# Refining a minibinder against a bacterial lactoylglutathione lyase family enzyme

The target is a bacterial enzyme of the catechol 2,3-dioxygenase-like lactoylglutathione lyase family.

Target sequence: MDYRLQVVTLSVGDVDRAAAFYIRRAGFTLDVDYHPAPGFRVVQLTPPGSSCSVQIGVGLTDAAPGSARATYLAVTDIEAAHRELTERGVEISAIRHKSPIDDWKGDWRPGTDPERRDYASLADFADPDGNAWAIQEIGFRPSQAAGGAEPHHTEPREGMTR

The starting binder is a helical protein of 76 residues: SPIDLSLDNLSAGILSFLEAKGASEEAIDALKKLAAELKADPDVTEEESDAAFYELIVKYGFDPLETHNHVVEYLR

Backbone model:
Amino acid sequence: MDYRLQVVTLSVGDVDRAAAFYIRRAGFTLDVDYHPAPGFRVVQLTPPGSSCSVQIGVGLTDAAPGSARATYLAVTDIEAAHRELTERGVEISAIRHKSPIDDWKGDWRPGTDPERRDYASLADFADPDGNAWAIQEIGFRPSQAAGGAEPHHTEPREGMTR
Amino acid sequence: SPIDLSLDNLSAGILSFLEAKGASEEAIDALKKLAAELKADPDVTEEESDAAFYELIVKYGFDPLETHNHVVEYLR
């Protein structure tokens, strides 16, 4: 049996404020805003290039507003993604990388991983309610990025990206 | 990419959901009757039709979020 992650629910306190953030700042596509009753609203939002969506709304979950952690967006060029989000007004952390990459409890170093290894480089942001997101670099290729550094791809260790 | 929850699309998606859940003949007939009534009424707003479909779903004991997620995937 194949499984496909379809939609993930995030809890927010102010649906319009959160939707505005995701659409205008984070660059997600608005799929639907469905409000058939005062106690039931679904706003579905899809990150660019993703087949999985997120839902925010009213009456969808008992989770505390802003309680989501460890939600990751894979990007092929973290420097380009970081710049894009910054220019859209997202308060995104400085980029950092794991070193050594194979020590999941190891140190964080400032900046993008010099070898552009998969899973090594991260930055974080949050929505207005505090739901936490990370961008993480996977699949960097110098031919896609100006400046032409050769990628060194190493197999990432599970769990080292936090 | 926006999903169009027009009256026709919403009613078709809900019918698909009810059939998939093995809903009673009464529930399915009620949906078909409601959809026909809303379609025939030129004064019905989208807000009013959305509310009517929602109330029908709740009346027959179905979860509105489960129904909605089925409809969205049906229309993709």

The site on the target includes the strand residues D31, V32, Y34, V42 and Q55, along with the loop residues Q6, P36, A37, F40 and L60. Each trial changes the best design so far and is compared with it. All structures and effects on binding described here come from computer prediction, not from laboratory measurement.

## Trial 1: L65N

Binder L65, in helix 4, packs against target F40 and L60. Replacing it with asparagine is predicted to weaken binding. N65 still reaches both residues, but a polar amide is probably a poorer partner for these hydrophobic side chains.

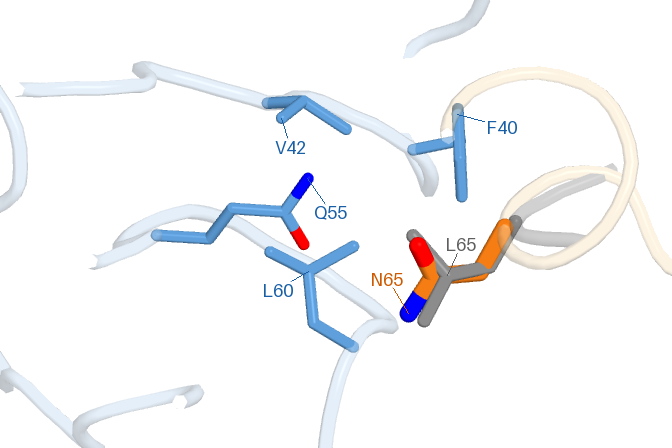
L65N near target F40, V42, Q55 and L60, with the old side chain in gray, the new one in orange and target residues in blue. Each close-up shows one of several predicted models, with close polar atoms joined by dashes; some don't hold up in repeat predictions, and the text doesn't count them.

## Trial 2: L5E + Y54R

L5, in the binder's N-terminal loop, rests on target V32 and Y34, while Y54 in helix 3 covers target P36, A37 and F40. Together, the changes are predicted to destabilize the complex severely. The variant cannot be placed on the target with confidence. Bringing charges into largely hydrophobic contacts is a likely cause, though either change could be responsible.

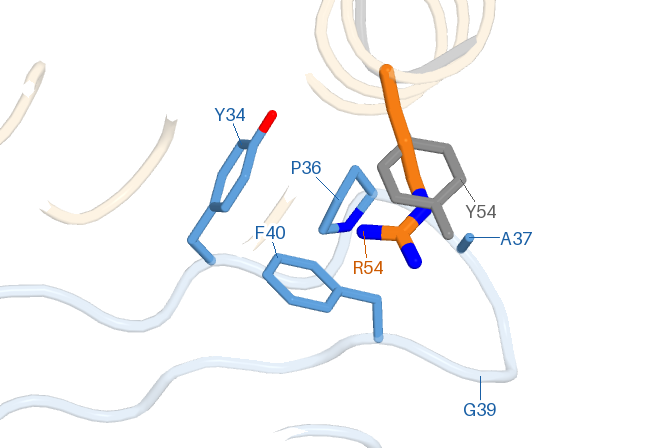
Y54R, with the variant laid onto the earlier design's pose, beside target Y34, P36, A37, G39 and F40.

## Trial 3: D50G + V72E

Binder D50, in helix 3, lies against target Y34 and P36, and V72 in helix 4 grazes target Q44. This pair is predicted to impair binding. Neither new residue keeps a steady contact. Binder H68 also loses target Y34, and E73 loses target Q6, suggesting that the disturbance spreads beyond the changed positions.

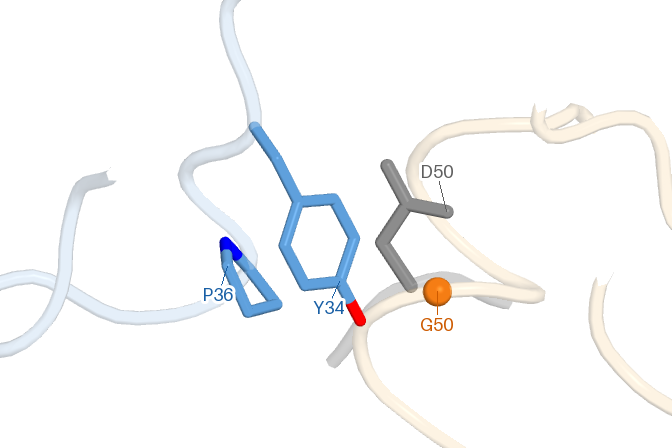
D50G beside target Y34 and P36.

## Trial 4: H68M + N69Y

In helix 4, binder H68 sits against target V32, Y34 and V42, and N69 hydrogen-bonds to target Q55. The double change is predicted to weaken binding. Y69 keeps that bond and packs against target V7 and Q55, but M68 touches only Y34. Losing the valines may outweigh what the tyrosine adds.

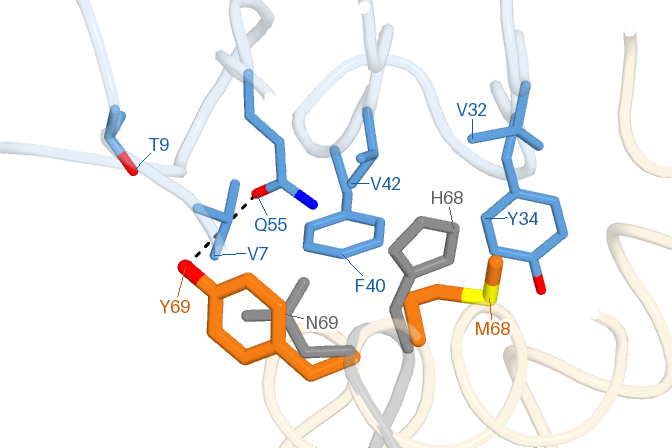
H68M + N69Y among target V7, T9, V32, Y34, F40, V42 and Q55.

## Trial 5: A51G + L65F

Binder A51, in helix 3, only brushes target P36, while L65 meets target F40 and L60. Changing both is predicted to destabilize the complex. G51 stays marginal, and F65 extends to target V42 and Q55. However, binder L5 loses target V32, E73 stops packing against target Q6, and R76 loses its hydrogen bond to target S53. The larger ring may shift the binder, or glycine may loosen the helix.

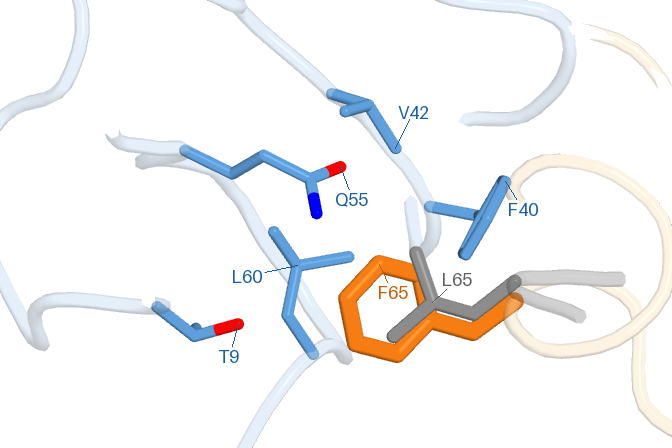
L65F near target T9, F40, V42, Q55 and L60.

## Trial 6: S1G

The binder's first residue, S1, makes a backbone hydrogen bond to target D31. Glycine here is predicted to leave binding essentially unchanged. G1 makes the same bond, so the serine side chain seems dispensable. The change is not carried forward.

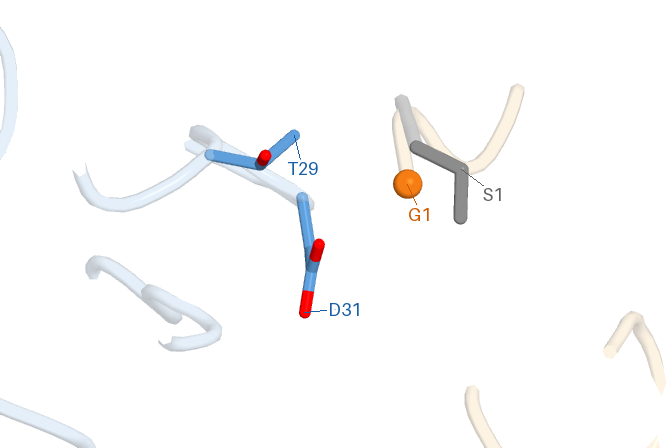
S1G beside target T29 and D31.

## Trial 7: D50E + Y54F

On helix 3, binder D50 contacts target Y34 and P36, and Y54 contacts target P36, A37 and F40. These conservative changes are together predicted to impair binding. F54 retains the tyrosine's partners, whereas E50 loses P36. That lost contact or the missing tyrosine hydroxyl could account for the result.

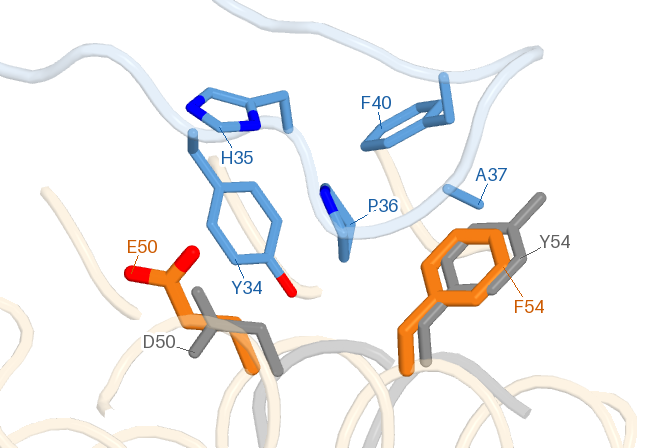
D50E + Y54F against target Y34, H35, P36, A37 and F40.

## Trial 8: L10W

Binder L10, in helix 1, makes only glancing contact with target Y34. Tryptophan is predicted to weaken binding greatly. W10 packs against Y34 and binder R76 gains a hydrogen bond to target T46, while E73 loses its bond to target Q6. These contacts hardly explain so large an effect; the bulky ring may strain the binder's own packing.

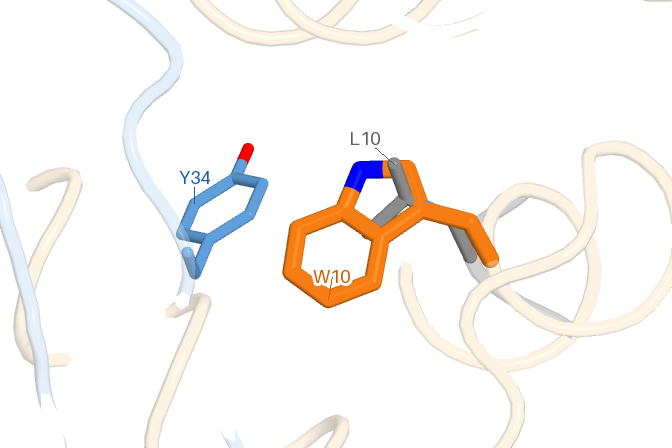
L10W beside target Y34.

## Trial 9: E47K + E73Q

Binder E47, in helix 3, has no steady contact with the target. E73, in helix 4, forms a salt bridge with target R4 and both hydrogen-bonds to and packs against target Q6. The pair is predicted to improve binding, and both changes enter the best design so far.

K47 makes no steady contact either, and Q73 keeps the Q6 interactions but gives up the salt bridge. The contacts do not explain the gain. Removing negative charge may suit a site bordered by target D31, but neither change is tested alone.

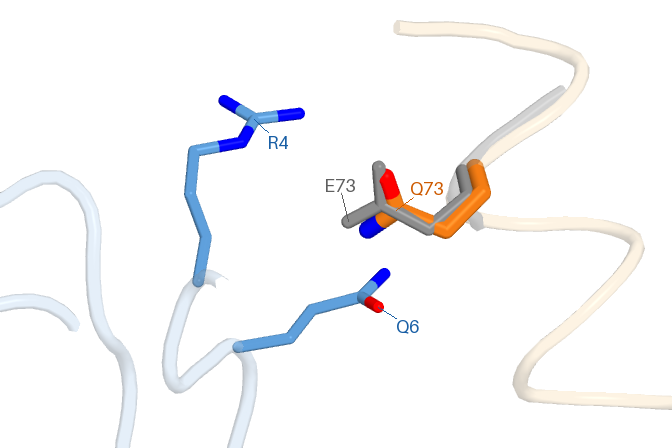
E73Q near target R4 and Q6.

## Trial 10: H68W + V72K

Binder H68 lies on target V32, Y34 and V42, with V72 just reaching target Q44. These changes are predicted to leave binding about the same, and are not kept. W68 adds target F40 to the histidine's partners, binder I3 gains target V32, and K72 skims target Q6, V7 and Q55. Meanwhile, binder N69 loses its bond to Q55 and Q73 lets go of Q6. Extra packing and lost polar contacts may cancel.

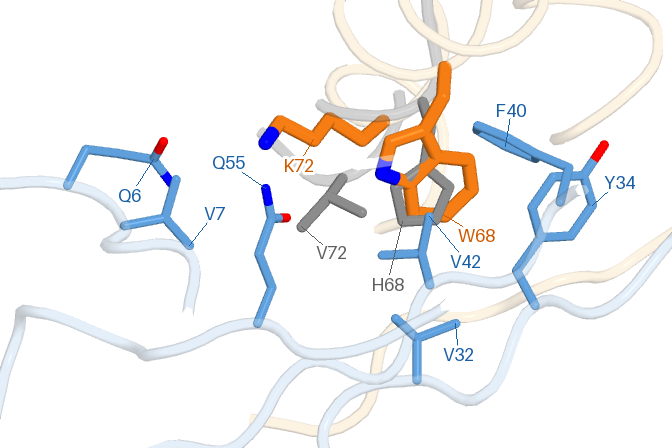
H68W + V72K among target Q6, V7, V32, Y34, F40, V42 and Q55.

## Trial 11: I3M + D50L

I3, in the binder's N-terminal loop, packs against target D31 and shares a backbone-to-backbone hydrogen bond with it. Binder D50 rests on target Y34 and P36. The combination is predicted to destabilize the complex. M3 keeps the bond but loses the packing, and L50 touches the same residues as aspartate. Branched isoleucine may fit the strand edge better, although D50L could also contribute.

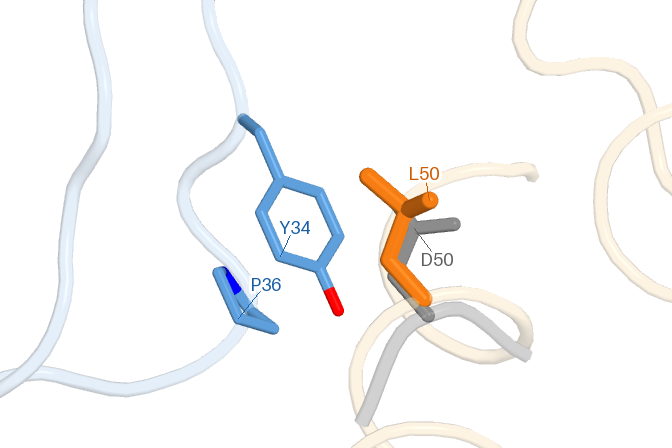
D50L against target Y34 and P36.

## Trial 12: H68F

Binder H68 faces the patch formed by target V32, Y34 and V42. Phenylalanine is predicted to strengthen binding greatly, and H68F joins E47K + E73Q in the best design so far.

F68 touches the same residues, while binder R76 loses its hydrogen bond to target S53. The likely gain is in chemical fit: histidine's polar nitrogens are costly to bury, whereas a nonpolar ring suits valine and tyrosine. Methionine lacks that flat shape and tryptophan is bulkier, though both were tried only alongside other changes.

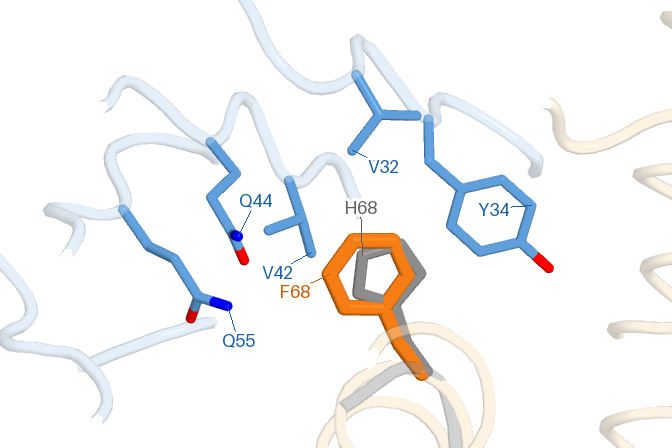
H68F among target V32, Y34, V42, Q44 and Q55.

## Trial 13: L65M + R76Y

Binder L65 packs against target F40 and L60, and the C-terminal R76 now forms a salt bridge with target D31. Changing both is predicted to impair binding. M65 keeps leucine's partners, while Y76 finds no steady contact. The cost could come from methionine's flexibility, from the change at the terminus, or from both.

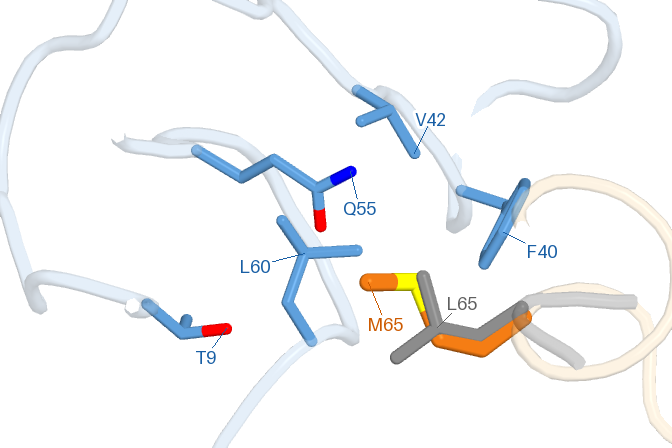
L65M near target T9, F40, V42, Q55 and L60.

## Trial 14: Y54T

The ring of binder Y54 spans target P36, A37 and F40. Threonine is predicted to weaken binding. T54 hydrogen-bonds to target Y34 and still touches P36, but no longer reaches A37 or F40. The new bond apparently cannot replace broad coverage of this loop.

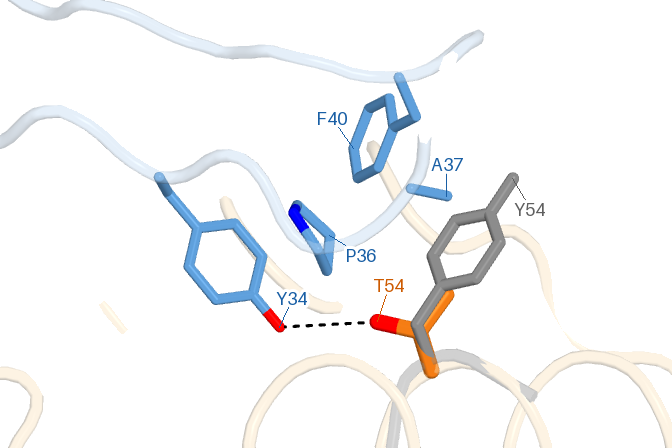
Y54T near target Y34, P36, A37 and F40.

## Trial 15: R76Q

Binder R76 pairs its positive charge with target D31. Glutamine is predicted to make no appreciable difference to binding, and is not adopted. Q76 loses the salt bridge and only grazes target Q6. The bridge therefore seems to add little, which points toward L65M in trial 13 without proving it responsible.

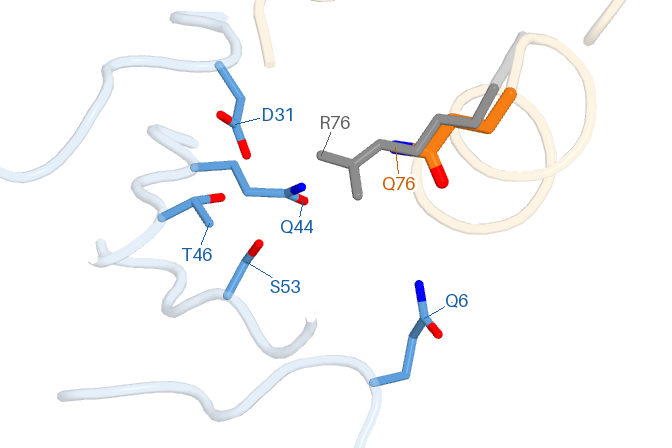
R76Q near target Q6, D31, Q44, T46 and S53.

## Trial 16: D50W + Y54V

Binder D50 meets target Y34 and P36, and Y54 covers target P36, A37 and F40. This pair is predicted to destabilize the complex markedly. W50 adds target H35 and binder R76 regains its bond to target S53, but V54 holds only P36. As with threonine, a short side chain leaves A37 and F40 uncovered, and the bulk at position 50 may add to the cost.

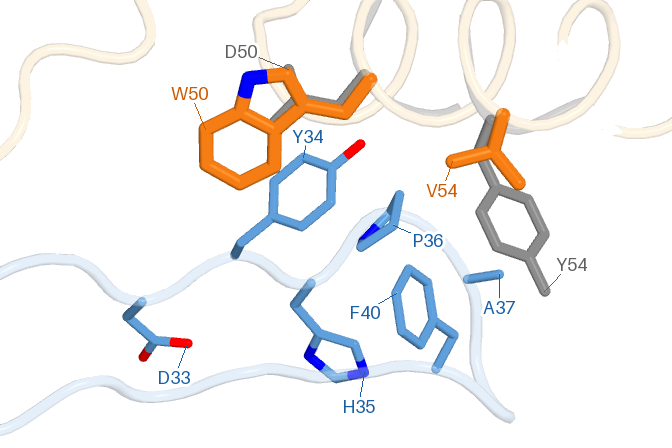
D50W + Y54V against target D33, Y34, H35, P36, A37 and F40.

## Trial 17: P64G

Binder P64, in helix 4, packs against target F40. Glycine is predicted to impair binding severely. The prediction no longer settles on a reliable bound arrangement. Proline probably supplies both a nonpolar surface for F40 and a rigid backbone that positions the helix, and glycine offers neither.

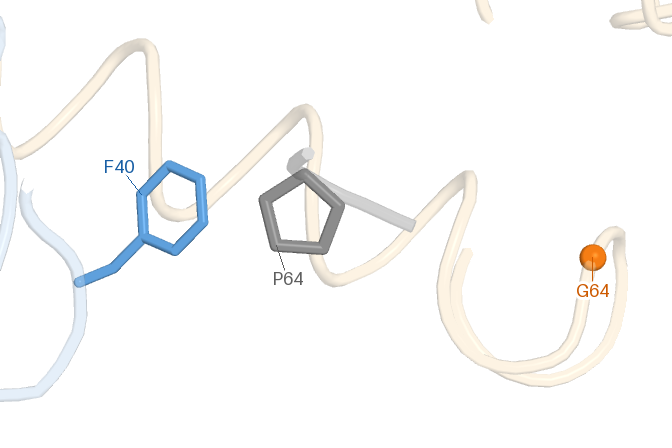
P64G, with the variant laid onto the earlier design's pose, beside target F40.

## Trial 18: L65R

Binder L65 fills the space beside target F40 and L60. Arginine is predicted to weaken binding. R65 keeps both contacts, packs against target T9, and hydrogen-bonds to target T9, Q55 and the backbone of L60. These bonds probably fail to repay the cost of partly burying a charge where compact, nonpolar leucine fits.

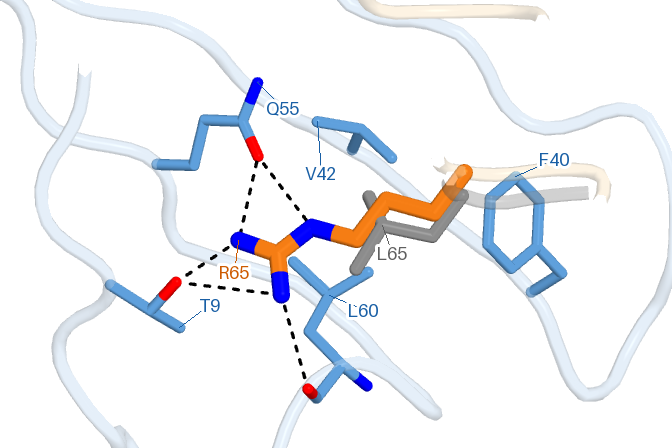
L65R among target T9, F40, V42, Q55 and L60.

## What this target wants from a binder

The best design overall comes from trial 12 and carries E47K + H68F + E73Q. It is predicted to bind far more strongly than the starting design, and its interface is modelled with confidence.

Final sequence: SPIDLSLDNLSAGILSFLEAKGASEEAIDALKKLAAELKADPDVTEKESDAAFYELIVKYGFDPLETFNHVVQYLR

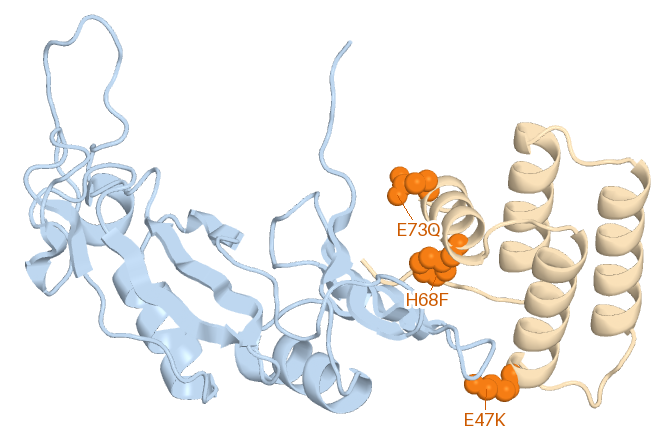
The whole final complex, with the target in pale blue, the binder in pale orange and side chains that differ from the start as orange spheres.

The predictions favor a well-fitted hydrophobic center. Binder position 68 does best with phenylalanine against target V32, Y34 and V42, a patch that binder L5 also helps cover. Around target F40, they favor rigid proline at 64, leucine at 65 and a large aromatic residue at 54, where tyrosine also spans target P36 and A37.

At the edges, the favored design pairs the backbone of binder I3 with target D31, rests D50 on target Y34 and P36, and hydrogen-bonds N69 and Q73 to target Q55 and Q6, respectively. Evidence for these residues, and for K47, comes from combined changes and is less certain. Positions 1 and 76 tolerate glycine and glutamine, respectively, and the salt bridges to target R4 and D31 appear dispensable.

The predictions argue against polar or charged residues at binder position 65, short side chains at 54, glycine at 64 and tryptophan at 10. Added contacts are a poor guide on their own: the clearest predicted gain from a single change comes from meeting the same target residues with better-matched chemistry.